# Reading an Antibody Interface Against a DUF4351 Domain-Containing Protein

The target is the DUF4351 domain-containing protein from Nocardia asteroides.

Target sequence: MSEPEALVTTADRLRAEGELRGRAEGEARGEVRGVVKTLLNQLRLKFGVVPEDVVETVRVADPDDLNRWAGQILTADTIEETLR

Starting antibody Fv, numbered sequentially along each chain: VH: QVQLQQSDAELVKPGASVKISCKASGYSGTFILLHWAKQKPEQGLEWIGYISLFLGKTKYNEKFKGKATLTADKSSSTAYMQLNSLTSEDSAVYFCKRSAIEHWGQGTTLTVSS VL: DIQMTQSPASLSVSVGETVTITCRASENIGNDLAWYQQKQGKSPQLLVYAANKLKDGVPSRFSGSGSGTQYSLKINSLQSEDFGSYYCQHDEYPIITFGGGTRLEIK

Structure prediction before any mutation:
Amino acid sequence: MSEPEALVTTADRLRAEGELRGRAEGEARGEVRGVVKTLLNQLRLKFGVVPEDVVETVRVADPDDLNRWAGQILTADTIEETLR
Amino acid sequence: QVQLQQSDAELVKPGASVKISCKASGYSGTFILLHWAKQKPEQGLEWIGYISLFLGKTKYNEKFKGKATLTADKSSSTAYMQLNSLTSEDSAVYFCKRSAIEHWGQGTTLTVSS
Amino acid sequence: DIQMTQSPASLSVSVGETVTITCRASENIGNDLAWYQQKQGKSPQLLVYAANKLKDGVPSRFSGSGSGTQYSLKINSLQSEDFGSYYCQHDEYPIITFGGGTRLEIK
Repeated sequence: MSEPEALVTTADRLRAEGELRGRAEGEARGEVRGVVKTLLNQLRLKFGVVPEDVVETVRVADPDDLNRWAGQILTADTIEETLR
Repeated sequence: QVQLQQSDAELVKPGASVKISCKASGYSGTFILLHWAKQKPEQGLEWIGYISLFLGKTKYNEKFKGKATLTADKSSSTAYMQLNSLTSEDSAVYFCKRSAIEHWGQGTTLTVSS
Repeated sequence: DIQMTQSPASLSVSVGETVTITCRASENIGNDLAWYQQKQGKSPQLLVYAANKLKDGVPSRFSGSGSGTQYSLKINSLQSEDFGSYYCQHDEYPIITFGGGTRLEIK
């Protein structure tokens, strides 16, 4: 971890780094949750009932998978095809 | 209609490792995600982690990192939990469960005894 | 991480009494809370999901309530088959957190 330029106590530095990291993680998590919510809503609108296993799978997926699936839903004929 | 069948009870010595299985049957979906939980005698439930058979993704409760390893065999719809460096604190019933709601395995009792 | 605090830890009551068990979350959990009953030697069985929705087949003497950070399971007119352990569960999809449990015993 890179050291800050200014002279501060070690406690001050660790506190500041923890707060910044926590806020950034919260914002990234919120963005992923938004994509998950949108994708699940689209699956429901297009295919009707979305099985619980599919809901859980979408909720744990990485952003790259989520982005790919969001595009695939436009042409997919099934939930399985969407999440391929 | 989904059933989760866990492996039989185990009696093992301290320091050993054990591998508990959980087979999902009666379900044809490809998106199986299984959670694991620990329950010590006369105590509450602790979440250990999950494994997605579809994504191959795992996540662990920090408390169990290094103690538990989750793996799966997609072709047989079976998840495995390996517990390492066993001590008497690991004596418990271990459950697998599917999703957040109601599909629990029958439990696997682990007894670690010298 | 969200903490779930369940109370009481145990309770001795008679058949016919009304019981309330509570779970308090360390932050707002948006009604993502379930209640389970567990008989000795058995797997937990779902009673209530989404804080206040009764699973089909569960007797109407069970009810769930609450919102935000505080949730309750109420059992009206206890029956002999209701004795056992009760757990609340929060699910952040995919993280699961259990309450500490409540043992409900015959007085």

Nothing here was measured at the bench: the structures and every verdict on binding are computed.

## CDR-H1 and its neighbors

The first variant combines heavy-chain F31Y/L55P with light-chain P94I. Predicted affinity decreases sharply, and the working design stays as it was. In CDR-H1, Phe31 packs on target Asp53, Val54, Thr57, Glu80 and Leu83, and its backbone hydrogen-bonds to Thr57. In CDR-H2, Leu55 packs on Thr57, Ala61 and Trp69. Light-chain Pro94, in CDR-L3, only grazes Val60. The mutated complex has no reliable modelled pose, so no new contacts can be read. Rigid proline may fit poorly where leucine packed, but the three mutations cannot be separated.

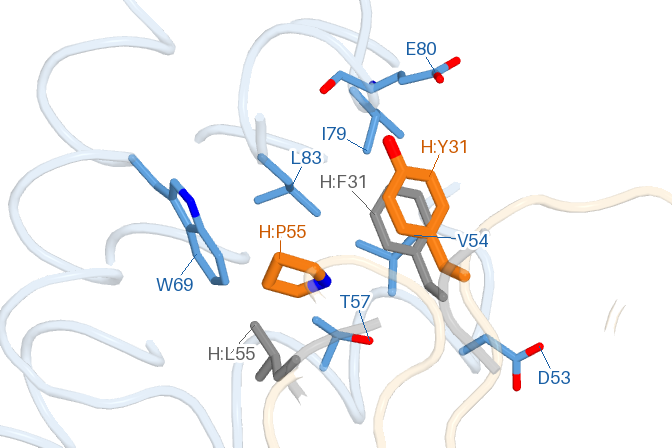
Heavy-chain F31Y and L55P, with old side chains in gray, new ones in orange and target residues, including Thr57, Trp69 and Leu83, in blue. In every panel, a dashed line is a polar contact in that particular model; some don't hold up in repeat predictions, and the text doesn't count them.

Next come two CDR-H1 mutations, heavy-chain F31Y/I32L. This time predicted affinity increases, and both enter the working design. Tyr31 keeps the backbone hydrogen bond to Thr57 and the packing on Asp53, Val54, Thr57 and Leu83, but not that on Glu80. Residue 32 lies lightly against Asp53 before and after. The pose shifts, and light-chain Tyr93 no longer packs on Glu56. These contacts do not explain the gain.

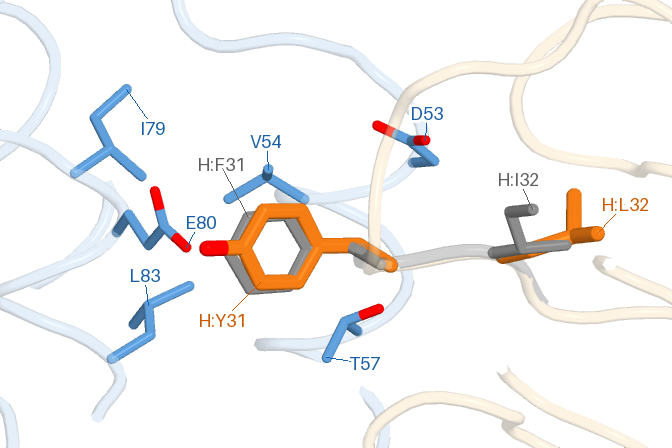
Heavy-chain F31Y and I32L near target Asp53, Val54, Thr57 and Leu83.

Heavy-chain Y31W/L33F enlarges two CDR-H1 side chains. Predicted affinity stays about level, so the working design is kept. Trp31 adds packing on Ile79 and Glu80 but gives up Thr57, including the backbone hydrogen bond. Phe33 extends Leu33's packing on Glu56 and Val60 to Asp53 and Thr57. Extra aromatic surface may roughly offset the lost bond.

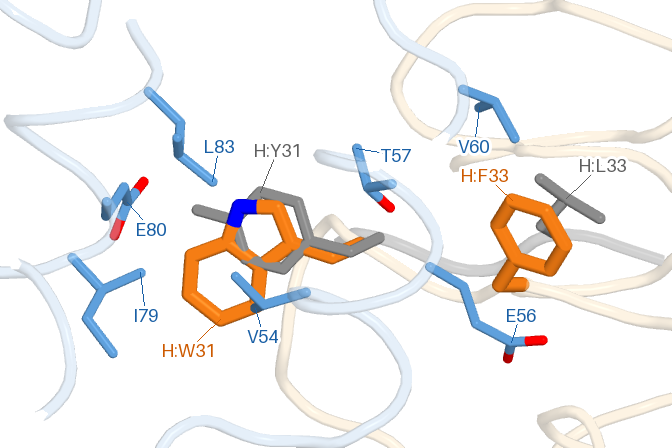
Heavy-chain Y31W and L33F beside target Val54, Glu56, Thr57, Val60 and Leu83.

## CDR-H3 and CDR-H1 around Glu56

Heavy-chain K57H/A100P changes CDR-H2 and CDR-H3 together. Predicted affinity decreases, and neither mutation is carried forward. Lys57 forms a salt bridge with Asp62, and its side chain hydrogen-bonds to the backbone of Val60; His57 merely comes near Asp65. Ala100 packs on Glu52 and Glu56 and makes a backbone hydrogen bond to Glu56; Pro100 keeps only the Glu56 packing. Histidine is shorter than lysine and less reliably charged, which may contribute, though the proline could matter as much.

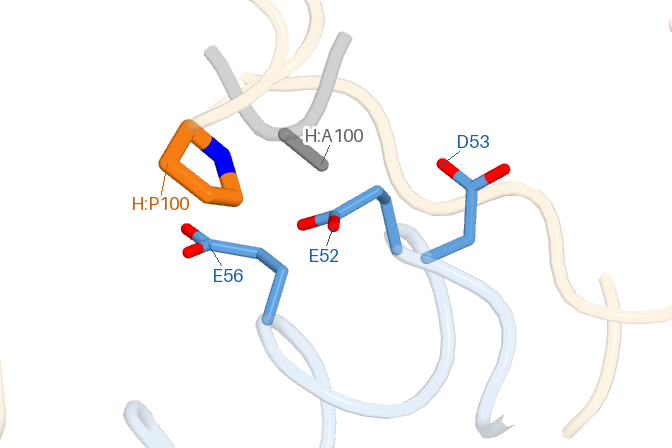
Heavy-chain A100P beside target Glu52, Asp53 and Glu56.

Another variant joins heavy-chain Y31F/L33V to light-chain Y93G. Predicted affinity barely moves, and the working design stands. Phe31 keeps Tyr31's contacts and adds Glu80. Val33 exchanges Val60 for Thr57 while holding Glu56. Gly93 loses Tyr93's packing on Arg59, but light-chain Glu27 and Asp91 gain salt bridges with Arg29 and Arg59. Those new charge pairs may compensate for lost packing, including some by heavy-chain Phe54 and Leu55.

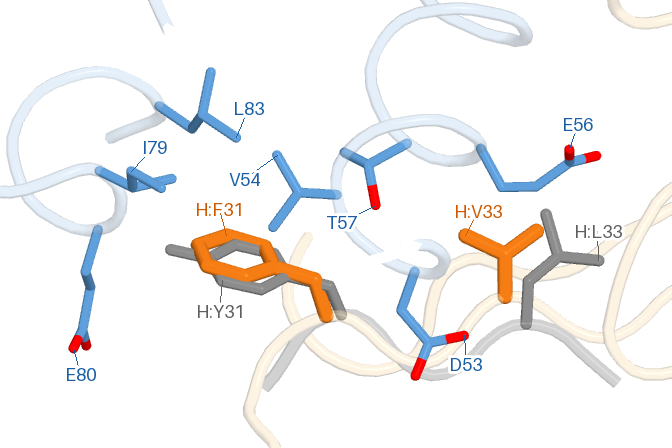
Heavy-chain Y31F and L33V around target Asp53, Val54, Glu56, Thr57 and Leu83.

Heavy-chain Y31K is paired with light-chain P94H. Predicted affinity decreases sharply; the working design is unchanged. Tyr31 had packed on Asp53, Val54, Thr57 and Leu83, and Pro94 on Val60. The model settles on no dependable pose for the mutant. Lysine lacks an aromatic ring to cover this partly greasy patch, a possible reason, although P94H may share the blame.

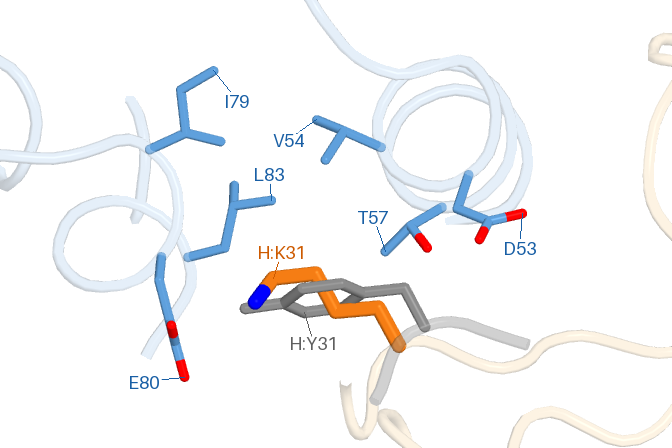
Heavy-chain Y31K near target Asp53, Val54, Thr57, Ile79, Glu80 and Leu83.

Heavy-chain L32V/A100M returns to CDR-H1 and CDR-H3. The result is a decrease in predicted affinity, and the working design remains. Val32 touches Asp53 as faintly as Leu32 did. Met100 makes only slight contact with Glu52 and Glu56, losing Ala100's packing and backbone hydrogen bond to Glu56. Methionine's bulk may keep the loop from sitting close, but L32V is not ruled out.

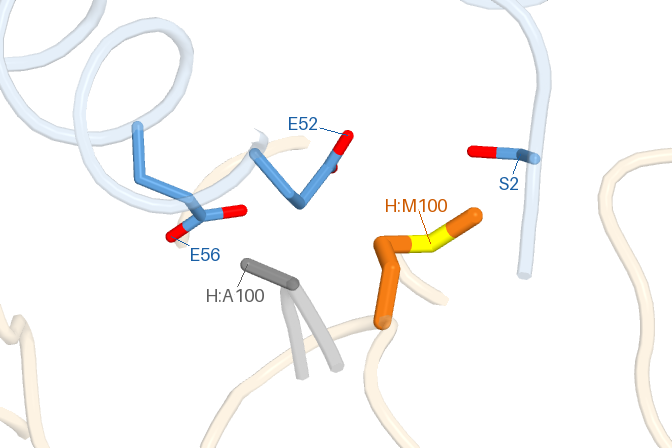
Heavy-chain A100M near target Ser2, Glu52 and Glu56, with the old binder laid onto the new pose.

## CDR-L3 and the facing heavy-chain loops

Heavy-chain S99G, in CDR-H3, comes with light-chain Y93D, in CDR-L3. Predicted affinity increases, and both mutations join the working design. Asp93 still packs on Arg59, as Tyr93 did, and adds a salt bridge to it. Residue 99 stays at the margin of Glu56 either way. Opposite charges offer a plausible reason for the gain, though S99G came along too.

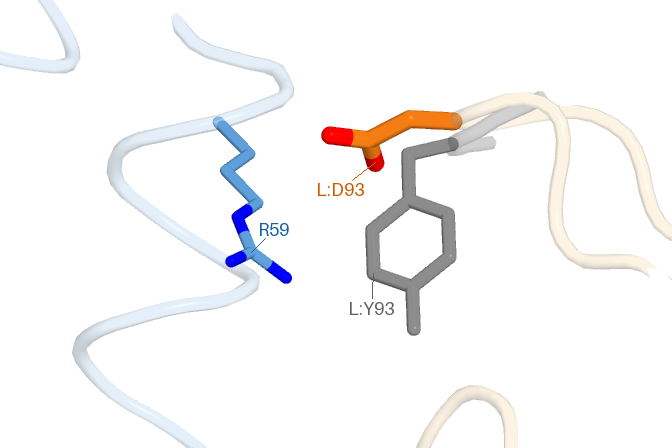
Light-chain Y93D beside target Arg59.

Heavy-chain F54L/E102K alters CDR-H2 and CDR-H3. Predicted affinity decreases, so the working design holds. Phe54 packs on Thr57, Trp69 and Leu83; Leu54 loses Leu83. Glu102 sits against Glu52, a like charge, yet Lys102 finds no steady contact in its place. Tyr27's hydrogen bond to Asp53 also disappears. Leucine's smaller, non-aromatic surface may be part of the cost.

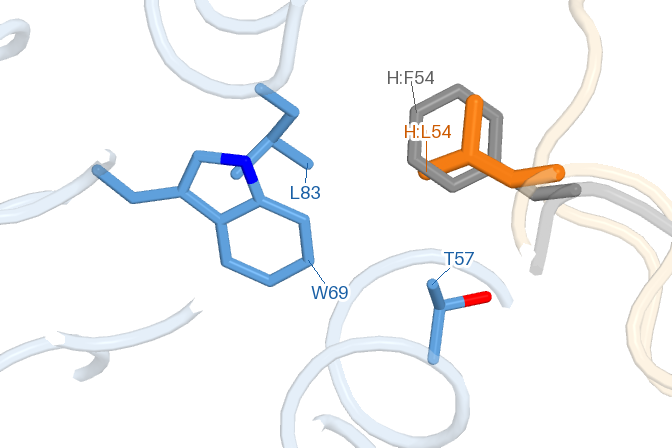
Heavy-chain F54L near target Thr57, Trp69 and Leu83.

Heavy-chain Y27L/L55V touches CDR-H1 and CDR-H2. Predicted affinity falls sharply, and the working design is retained. Tyr27 had hydrogen-bonded to Asp53; Leu27 makes no steady contact. Leu55 had packed on Thr57, Val60, Ala61 and Trp69; after a pose shift, Val55 only brushes Asp65. Leucine cannot replace a side-chain hydrogen bond and valine is shorter than leucine, so either mutation could contribute.

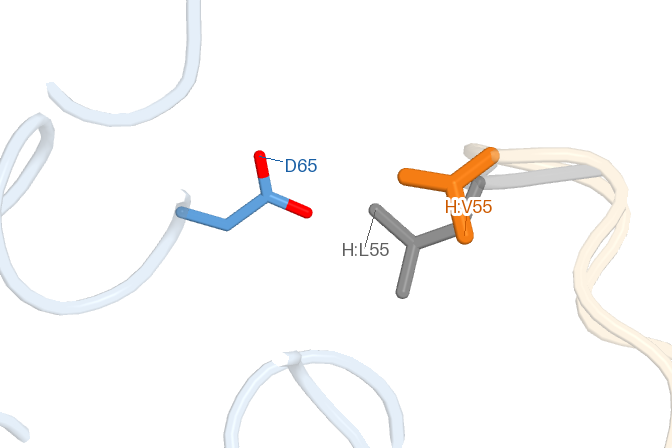
Heavy-chain L55V near target Asp65, with the old binder laid onto the new pose.

Heavy-chain L33V/A100S is combined with light-chain E92F. Predicted affinity increases, and all three mutations are carried forward. Val33 keeps packing on Glu56 but leaves Val60. Ser100 packs on Arg59 and makes a backbone hydrogen bond to Glu56, which Ala100 had only skimmed. Phe92 packs on Arg29, Gly30 and Arg33, where Glu92 had no steady contact. Heavy-chain His35 and His103 gain hydrogen bonds to Glu56 and Glu52, while light-chain Asp93 loses its salt bridge with Arg59. Aromatic rings often pack well against arginine, so Phe92 may help, but its share is not isolated.

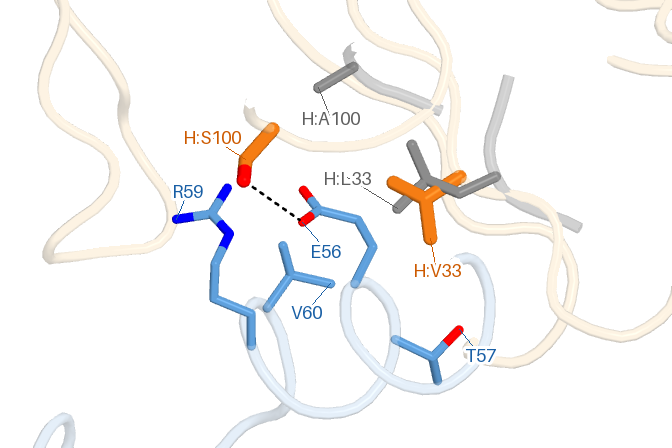
Heavy-chain L33V and A100S beside target Glu56, Thr57, Arg59 and Val60.

## CDR-H2 and the acidic surface

Heavy-chain S28N/F54Y makes two loop side chains more polar. Predicted affinity is essentially unchanged, and the working design stays. Ser28's faint touch on Asp53 vanishes with Asn28. Tyr54 retains packing on Thr57 and Leu83, and its side chain adds a hydrogen bond to the backbone of Leu83. The cost of drawing a polar hydroxyl away from water may cancel that bond's benefit.

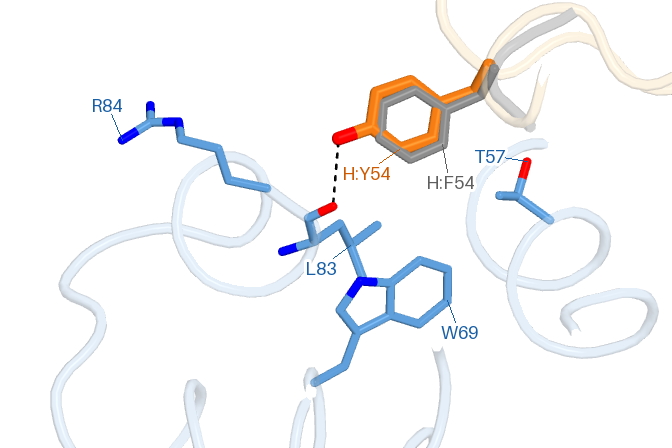
Heavy-chain F54Y near target Thr57, Trp69, Leu83 and Arg84.

Heavy-chain F54Y appears again, now with light-chain D91H. Predicted affinity again shows no clear change, and neither mutation is adopted. Tyr54 makes the same added hydrogen bond to Leu83. His91 preserves the hydrogen bond to Arg59, as might be expected of a bond made by the backbone. Elsewhere, His35, Ser100 and His103 lose contacts with Glu56, Arg59 and Glu52, while light-chain Phe92 gains a backbone hydrogen bond to Arg33.

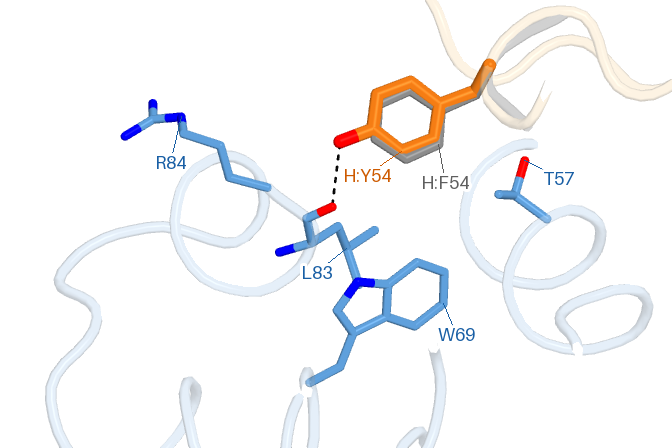
Heavy-chain F54Y, in the variant that also carries D91H, with target Thr57, Trp69, Leu83 and Arg84.

Heavy-chain Y31R/H35E/S100Y changes CDR-H1 and CDR-H3. Predicted affinity decreases sharply, leaving the working design in place. Arg31 gains a salt bridge with Asp53 and keeps the backbone bond to Thr57, but loses Leu83. Glu35 loses His35's hydrogen bond to Glu56. Tyr100 packs on Val55, Glu56 and Arg59 without Ser100's backbone bond to Glu56. Placing Glu35 near acidic Glu56 may be unfavorable, though the three effects remain tangled.

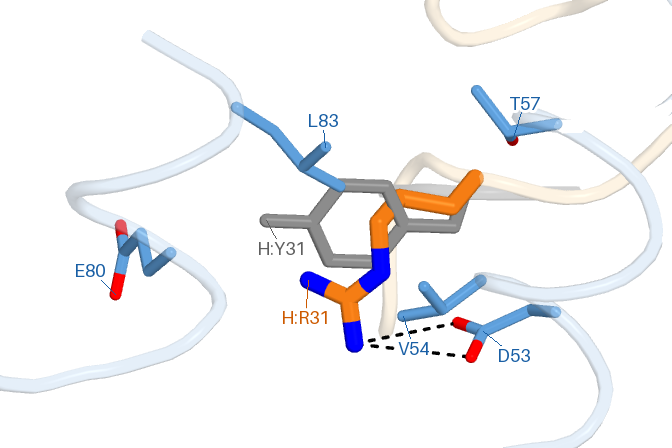
Heavy-chain Y31R near target Asp53, Val54, Thr57, Glu80 and Leu83.

Heavy-chain L55W/K57L/E102K spans CDR-H2 and CDR-H3. Predicted affinity drops sharply, and the working design is kept. Trp55 packs on Thr57, Trp69 and Leu83 but leaves Val60 and Ala61, while Phe54 loses Thr57 and Leu83. Leu57 gives up the salt bridge with Asp62 and the hydrogen bond to Val60. Lys102 gains a salt bridge with Glu52, evidently not enough to compensate. Uncharged leucine cannot pair with Asp62, one likely part of the loss.

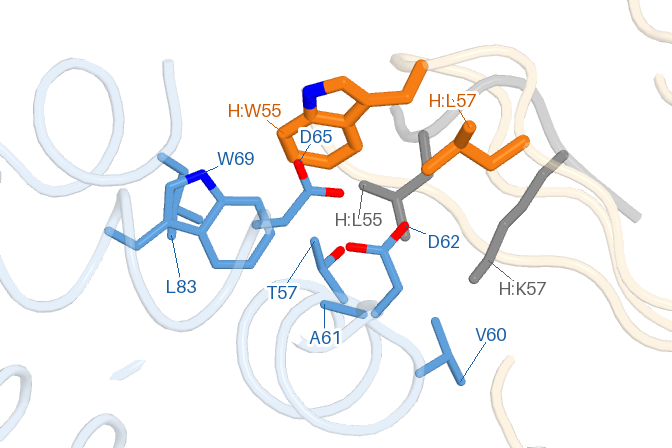
Heavy-chain L55W and K57L around target Thr57, Val60, Ala61, Asp62, Asp65 and Trp69.

## What this target wants from a binder

The best design overall is the working design that took on Val33, Ser100 and light-chain Phe92. Its predicted affinity is far above that of the starting antibody.

Final design: VH: QVQLQQSDAELVKPGASVKISCKASGYSGTYLVLHWAKQKPEQGLEWIGYISLFLGKTKYNEKFKGKATLTADKSSSTAYMQLNSLTSEDSAVYFCKRGSIEHWGQGTTLTVSS VL: DIQMTQSPASLSVSVGETVTITCRASENIGNDLAWYQQKQGKSPQLLVYAANKLKDGVPSRFSGSGSGTQYSLKINSLQSEDFGSYYCQHDFDPIITFGGGTRLEIK

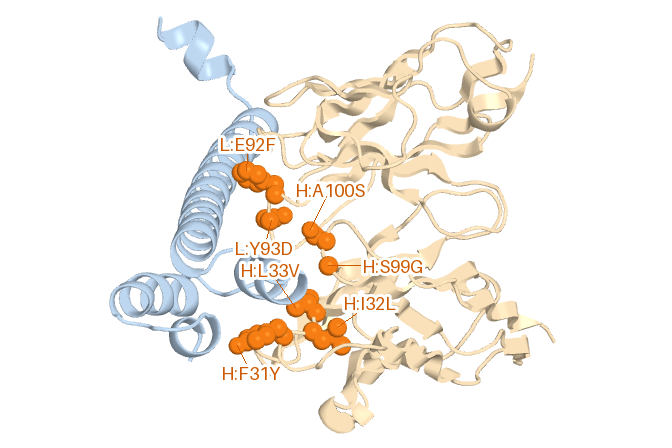
The whole final complex, with the target in pale blue, the binder in pale orange and side chains that differ from the start as orange spheres.

The predictions favor an aromatic residue at heavy-chain 31, against Asp53, Val54 and Leu83: Phe, Tyr and Trp all hold up, while Lys and Arg appear only in sharp losses, each with companion mutations. Position 33 is more forgiving, accepting Leu, Val or Phe. At 54, Phe and Tyr perform alike, while Leu occurs in a weaker variant.

Leu55 and Lys57 look worth keeping. Pro, Val and Trp at 55, and His and Leu at 57, all occur in losing variants, though never alone. Lys57 answers Asp62 with charge. At 100, small Ala or Ser is favored for closeness to Glu56; Pro, Met and Tyr each accompany a loss and lack the backbone hydrogen bond.

On the light chain, Phe92 suits the surface around Arg29 and Arg33. Asp93 can meet Arg59, but position 93 also tolerates Gly, so its demand is looser. Pro94 is best left alone for now, since Ile and His appear only in failed poses with other changes. Above all, avoid trading well-packed side chains for charge alone: new salt bridges from Arg31 and Lys102 did not prevent predicted losses.